# Shaping a nanobody against a GDSL-like lipase

A helical tyrosine offers a binder both an aromatic ring and backbone hydrogen bonds. It sits beside hydrophobic strands on our target, a GDSL-like lipase/acylhydrolase family protein from Bacillota. Every structure and outcome here is predicted, with no affinity measurement behind it.

Target sequence: MMQLRTKTIVCFGDSNTWGYDAKTELRFDDQTRWTGLLATYLDSSYRVVEEGLSGRTSVCEDPLFEGLSGLSYLHPCLMSHSPLDLVIIMLGTNDTKARFGLTSYNIAQGIVRLAKKARGTVSGIGGRSPEVLVIAPPPIGEKYTKLQ

Starting nanobody: QVQLVESGGGLVQAGGSLRLSCAASGRTSSIILVGWFRQAPGKEREIVGAILWNIDLTYYADSVRGRVTISRDYAQNTVYLQMNSLKPEDTAVYYCAAAVTLRGGIIPKEDQYNYWGQGTQVTVSS

Predicted structure:
């Protein structure tokens, strides 16, 4: 490439990415939620795309709410934002809900499956797949804070 | 299980340049993110910038944007901080830090970093 172009980063996640503030039940502003902070630290050659959806799981369809499977939405999400350079996946919190019956090992397997799908998704005409970064969700409650 | 050693600090005149090195040893394959931090006398430690270990992404604090570059030498497990157009307010102890797990985002918070170097002094004279 002979000229500068905007690099696109898709942040694919759940309410932890959308920026849900449990105290106010509103959305954290750009100076508080991690995607806004990331955009602050990057220069104007980057575009940060926020794809946080409250309730999103890694791979499971939610029997109570339509459209929450990360695996089901990943392809249209990545293709709609193509060409993109990096996908950051932060999921797993909603996978722990009792109605899914998943062990921690099952959740890890789902995240790996989702990351592999992202790597295999050619997110632009001209033939490249994005880089993929998986990050752990924030801990749930006090005892998970100590385990980090 | 990761050790970090900074080097390359010293005295430099305002407007000058300096390159800091952060040599990683131990279980370096576990490193995901390396950050550079600095602490001026009487101030809280602050991020300078960070680099993802295996992905071409660096980010920088506004106070240094355009004046610093972070890079990595995979063969030597070393991360560099190139600082240009140095100002007296850049005087600080500079630390490198490594994260082996990213949690809650990729943001420049100290609590993301598991391992810290001992620091190297940079002094910018007017």
């Amino acid at each position: 490439m002979m000229q500068l172009r905007t690099k696109t980063i898709v942040c694919f996640g759940d309410s932890n990415t959308w920026g849900y503030d449990a105290k106010t039940e509103l959305r954290f502003d750009d100076q508080t939620r991690w995607t806004g902070l990331l955009a602050t630290y990057l220069d104007s050659s980057y575009r940060v795309v926020e794809e946080g959806l409250s309730g999103r799981t890694s791979v499971c369809e939610d029997p109570l709410f339509e459209g929450l499977s990360g695996l089901s939405y990943l392809h249209p999400c990545l293709m709609s934002h193509s060409p993109l350079d990096l996908v950051i996946i932060m999921l797993g919190t909603n996978d722990t809900k009792a109605r899914f019956g998943l062990t921690s090992y099952n959740i890890a397997q789902g995240i790996v499956r989702l990351a592999k799908k992202a790597r295999g998704t050619v997110s632009g005409i001209g033939g490249r797949s994005p880089e993929v970064l998986v990050i752990a969700p924030p801990p749930i409650g006090e005892k998970y804070t100590k385990l980090q | 299980q990761v050790q970090l050693v900074e080097s390359g600090g010293g005295l430099v005149q305002a407007g000058g340049s300096l390159r800091l090195s952060c040599a990683a040893s131990g279980r370096t394959s576990s490193i995901i993110l390396v950050g550079w931090f600095r602490q001026a006398p009487g101030k809280e430690r602050e991020i300078v910038g960070a680099i993802l270990w295996n992905i071409d992404l660096t980010y920088y604090a506004d106070s240094v944007r355009g004046r610093v570059t972070i890079s990595r030498d995979y063969a030597q497990n070393t991360v560099y901080l190139q600082m240009n157009s140095l100002k007296p307010e850049d005087t600080a102890v500079y630390y490198c830090a490594a994260a082996v797990t990213l949690r809650g985002g990729i943001i420049p918070k100290e609590d993301q970093y598991n391992y810290w170097g001992q620091g190297t002094q940079v002094t910018v004279s007017s």

Numbering runs sequentially along each chain, without an antibody scheme. The tyrosine, target Y41, meets the binder's framework and CDR2, while CDR3 reaches from the helix across target L133 and I135 to the following loop. Each round makes replacements in the parent sequence, the best binder so far.

## Round 1

P108I versus the parent sequence: a large advantage to the parent in predicted binding. This CDR3 proline has no consistent target contact, yet the variant cannot be placed reliably. Contacts do not explain this; proline's rigid ring may shape the loop.

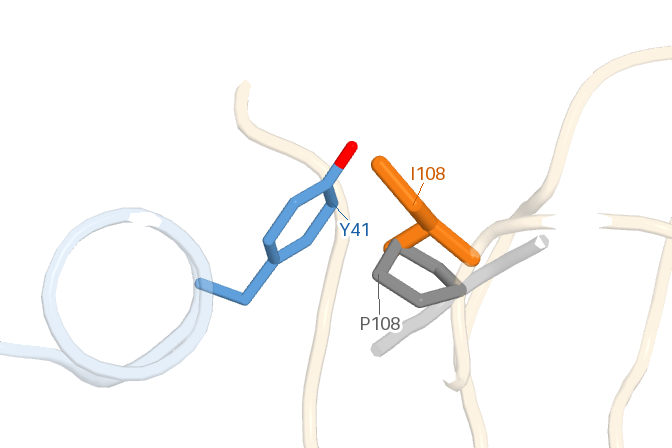
P108I overlaid on the parent's pose near target Y41, with the old side chain gray, the new one orange and the target blue. In every panel, a dashed line is a polar contact in that particular model; the description keeps to bonds found in a majority of the models.

## Round 2

For the R103K variant, predicted binding strength shrinks sharply. The CDR3 arginine lies against target A136, P138 and P139, whereas lysine yields no dependable pose. Both are positive, so charge alone evidently does not secure the fit.

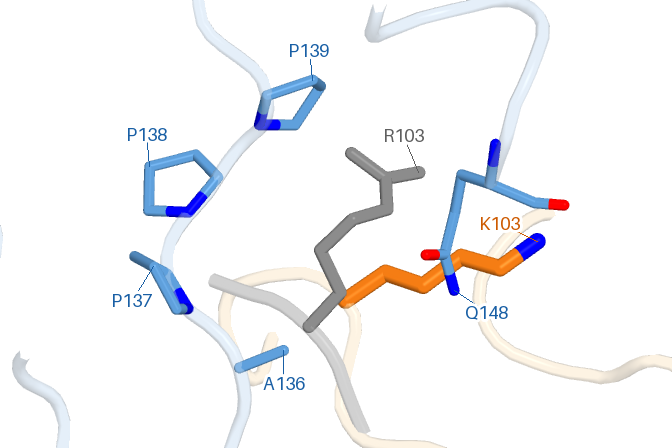
R103K overlaid on the parent's pose beside target A136 through P139.

## Round 3

Here is the call for L57M, L102I and R103V: predicted binding is up. In CDR2, methionine keeps leucine's contacts with target L42 and Y46 and adds I9. In CDR3, I102 gives up target L133 but retains I135 and the backbone hydrogen bond to A136. V103 only grazes the proline-rich loop, so arginine's packing is dispensable here. No single replacement can take the credit, and all three enter the parent sequence.

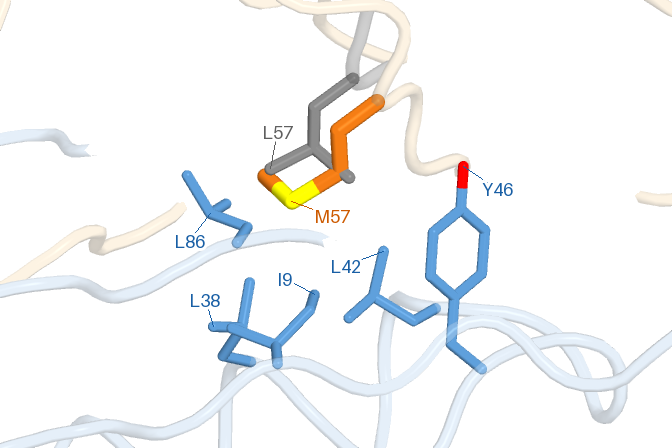
L57M among target I9, L42 and Y46.

## Round 4

Annotation for I55V with G104Y: predicted to be strongly affinity-reducing. In the parent, CDR2's I55 touches target E131, and CDR3's G104 hydrogen-bonds to the backbone of target A136. The variant has no reliable pose. A ring replacing glycine could crowd that close approach, though the shorter valine may also matter.

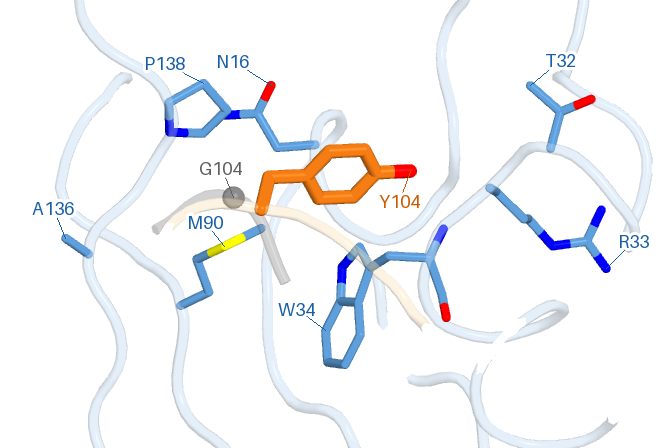
G104Y overlaid on the parent's pose near target W34, M90 and A136.

## Round 5

I102L with G105L versus the parent sequence: predicted binding heavily favors the parent. L102 regains target L133. CDR3's G105 only brushes target W34, M90 and I135, while leucine presses on W34 and L38. However, framework residues Y60 and R65 lose their hydrogen bonds to target Y41 and T40, respectively. Local packing may come at the expense of the wider fit.

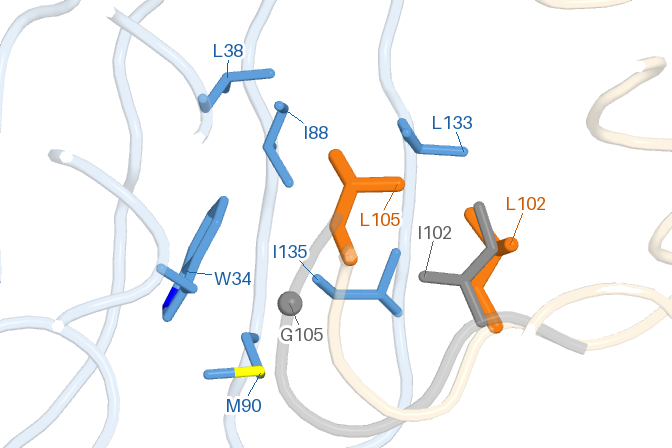
I102L and G105L near target W34, L38, L133 and I135.

## Round 6

With I55Q, Y59S and G105K, computed binding strength falls steeply, and no trustworthy pose emerges. Serine removes the CDR2 ring that rests on target Y41 and L42, while glutamine and lysine bring polar groups to a largely hydrophobic surface. Any of the three could be responsible.

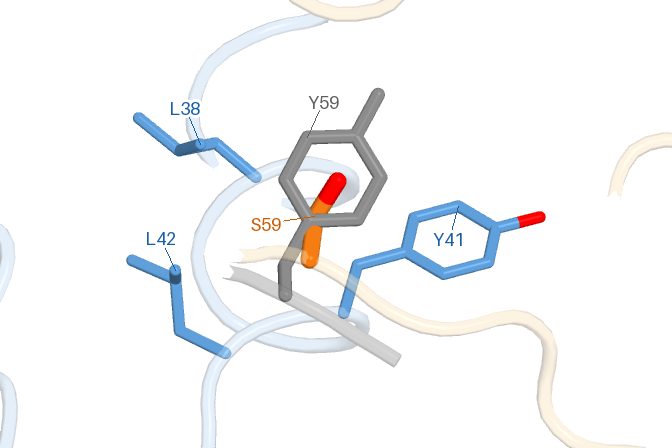
Y59S beside target L38, Y41 and L42.

## Round 7

The call for L52S, G104V and I107F: predicted binding is far down. In the parent, CDR2's L52 contacts target L133 and CDR3's I107 contacts target W34. The variant strips hydrophobic bulk from the first, enlarges the second and branches position 104. Without a credible pose, we cannot apportion the loss.

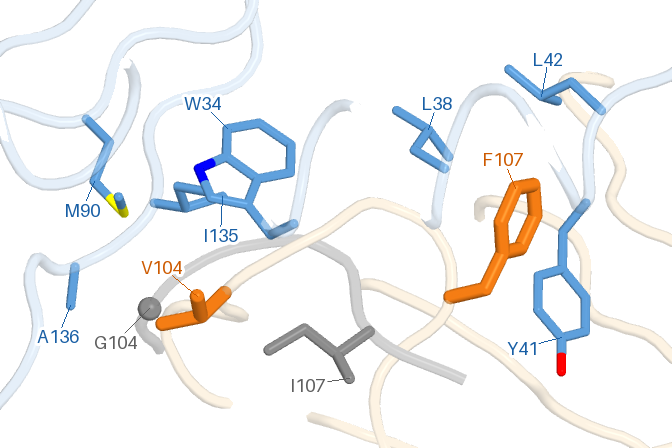
G104V and I107F overlaid on the parent's pose near target W34, Y41 and A136.

## Round 8

Annotation for M57L with I106L: affinity-enhancing in the prediction. The restored L57 keeps target I9 and L42 but lets go of Y46. CDR3's L106 meets target W34 and L38, as isoleucine does. Binder I55 and I102 both pick up target L133, suggesting closer seating on the strand. The two replacements are carried forward, their contributions unresolved.

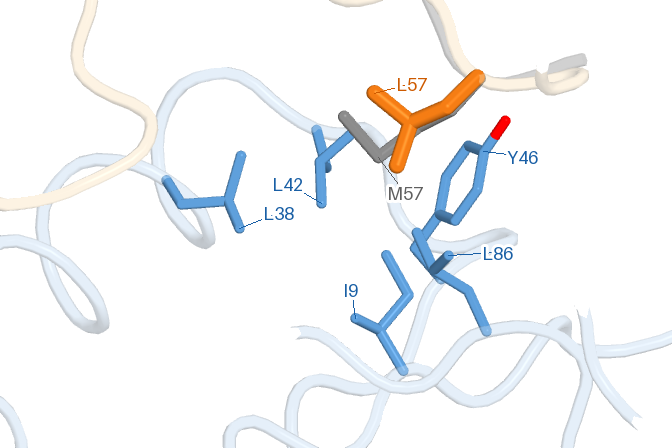
M57L among target I9, L42 and Y46.

## Round 9

Y59D versus the parent sequence: a wide predicted binding advantage to the parent. Tyrosine covers target L38, Y41 and L42, but aspartate gives no convincing pose. A short, charged side chain probably pays to shed water here and gets little packing in return.

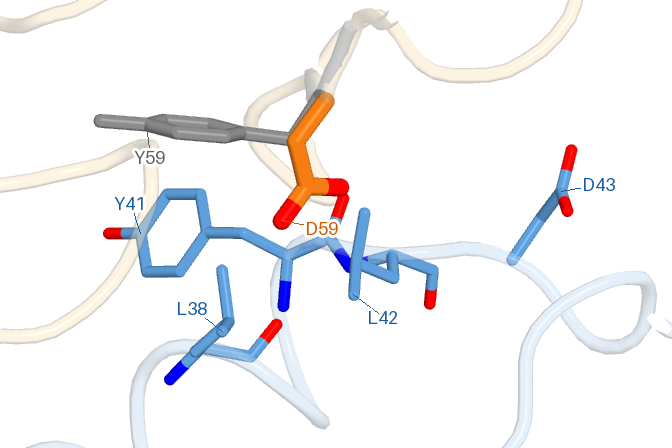
Y59D overlaid on the parent's pose near target L38, Y41, L42 and D43.

## Round 10

For I32G, L57V and G105F, expected binding strength drops greatly. In the parent, CDR1's I32 only skims target L133, and L57 reaches target I9 and L42. The variant's placement is uncertain, leaving a looser CDR1, valine's shorter reach and bulk at 105 as possible causes.

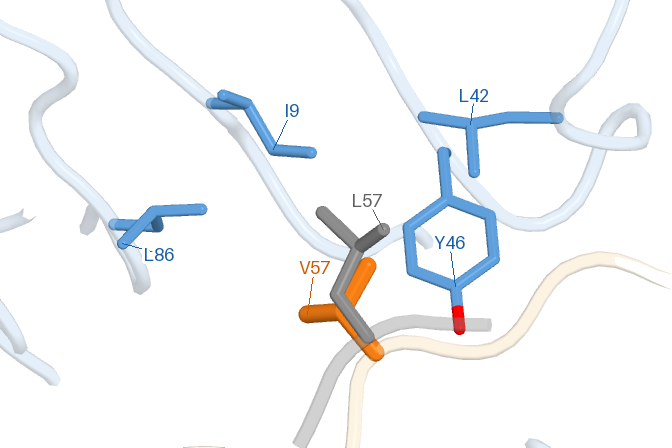
L57V near target I9, L42 and Y46.

## Round 11

Here is the call for I102D: modelled binding is sharply down. Isoleucine lies on target L133 and I135 while its backbone bonds to A136. Aspartate could in principle keep that bond, yet no reliable pose results. We infer that this position needs a hydrophobic side chain.

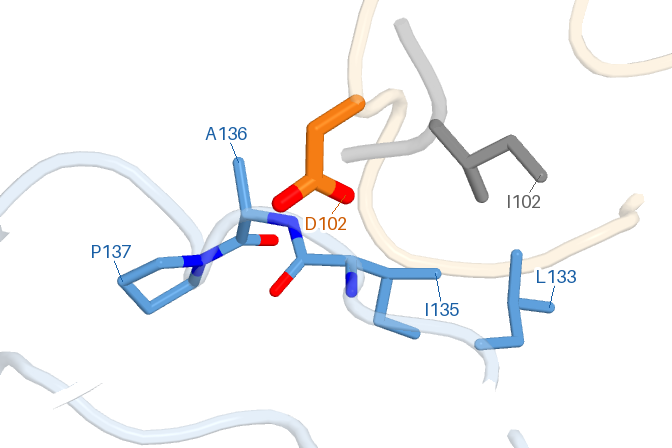
I102D overlaid on the parent's pose beside target L133, I135 and A136.

## Round 12

Annotation for G104Y with I107Y: predicted to reduce affinity greatly. Large rings replace the glycine bonded to target A136 and the isoleucine against target W34, and the complex cannot be modelled with confidence. Crowding is plausible, but neither replacement is tested alone.

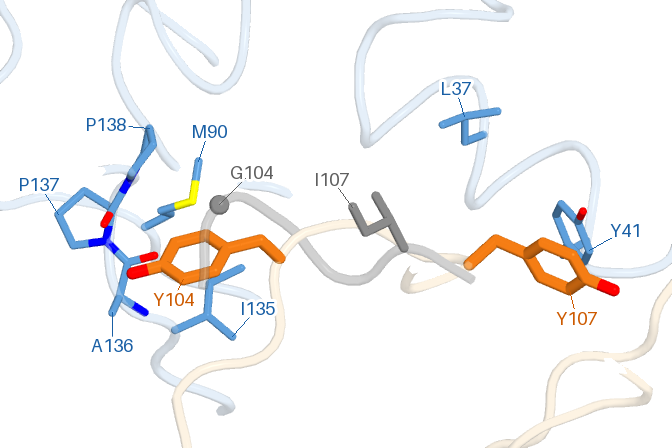
G104Y and I107Y overlaid on the parent's pose near target L37, Y41 and A136.

## Round 13

Y59L versus the parent sequence: advantage to the variant in predicted binding. Leucine touches the same target L38, Y41 and L42, so neither ring nor hydroxyl appears necessary. Binder L106 trades target W34 for I88 and L133, binder L57 trades target L42 for Y46, and binder D56 loses its salt bridge to target K7. A compact hydrophobic residue may let its neighbors settle better. Y59L joins the parent sequence.

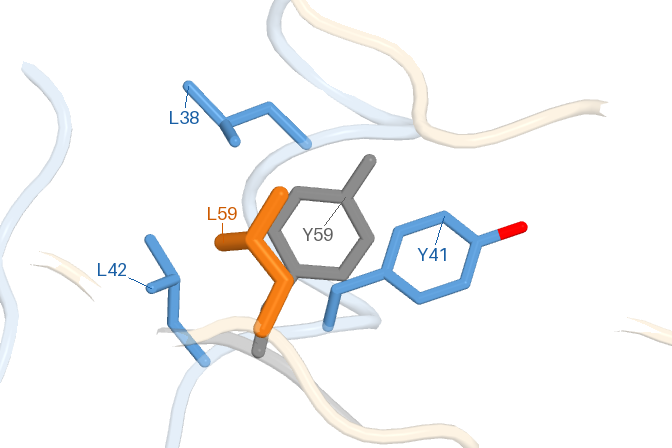
Y59L against target L38, Y41 and L42.

## Round 14

For the G105L variant, predicted binding strength shrinks markedly. Leucine turns glycine's glancing contact with target W34 into real packing, but binder L57 loses target I9 and binder L106 loses target I88. This isolated replacement suggests that bulk at 105 disturbs the seating, consistent with rounds 5, 6 and 10.

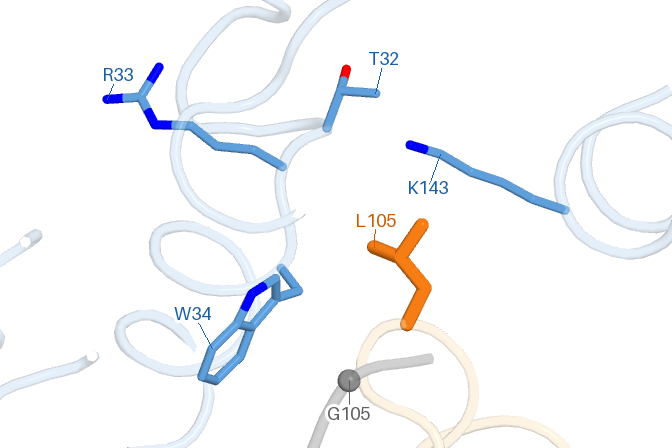
G105L near target R33 and W34, with the old binder overlaid on the new pose.

## Round 15

The call for L59Y with L106V: computed binding is down by a wide margin. Of leucine's three target partners, Y59 keeps only Y41. V106 retains target I88 but exchanges L38 and L133 for W34 and I135. Undoing round 13 probably costs something, and valine may be too short to span helix and strand.

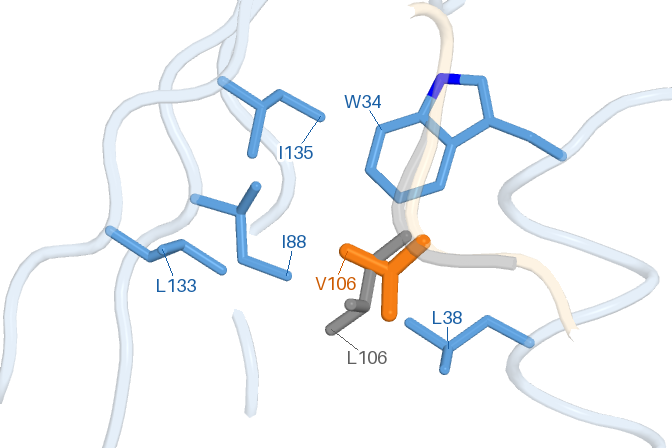
L106V among target W34, L38, I88, L133 and I135.

## Round 16

Annotation for I55L, L57F and G104S: strongly affinity-reducing, as modelled. The binder shifts position. L55 keeps target E131 but leaves L86 and L133 for D85, while F57 adds target L42 and L86 to I9 and Y46. S104 loses the hydrogen bond to target A136, and the framework bonds to target T40 and Y41 disappear. Phenylalanine's wider contact apparently cannot compensate.

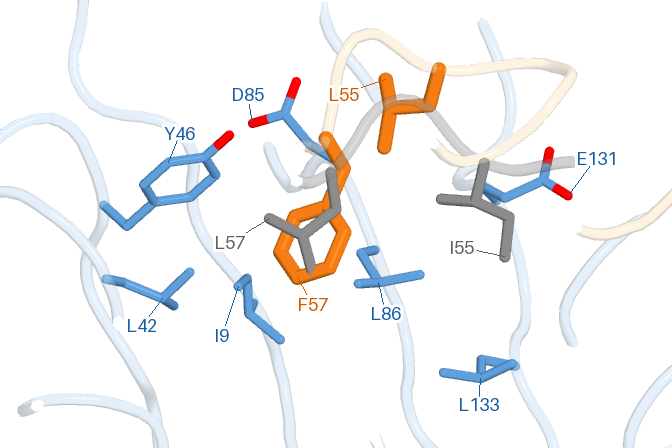
L57F and I55L near target I9, Y46, D85, L86 and E131.

## What the target wants

The best design comes from round 13 and carries Y59L, L102I, R103V and I106L. It has a confidently modelled interface and is predicted to bind far better than the starting nanobody.

Final sequence: QVQLVESGGGLVQAGGSLRLSCAASGRTSSIILVGWFRQAPGKEREIVGAILWNIDLTLYADSVRGRVTISRDYAQNTVYLQMNSLKPEDTAVYYCAAAVTIVGGLIPKEDQYNYWGQGTQVTVSS

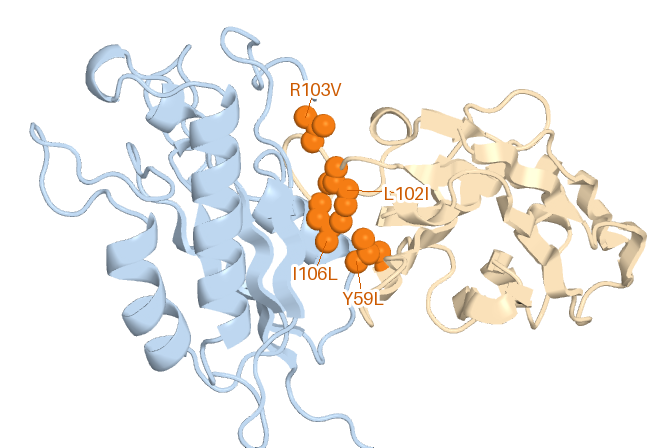
The final complex, with the target pale blue, the binder pale orange and side chains that differ from the start as orange spheres.

The predictions favor medium-sized aliphatic side chains. In CDR2, L52 and I55 cover target L133, L57 meets target I9 and Y46, and L59 rests on target L38, Y41 and L42. In CDR3, I102 lies on target L133 and I135, L106 bridges target L38, I88 and L133, and I107 meets target W34 and L37. Hydrogen bonds to the target backbone flank this packing: binder Y60 and R65 hold the helix at T40 and Y41, and binder I102 and G104 hold A136.

The predictions also favor keeping binder P108, which ends up against target Y41, and G105. Glycine looks safest at 104 too, although it is only ever replaced in combination. They argue against aspartate at 59 or 102, lysine at 103, and extra bulk that gains local contact while unseating the rest of the interface.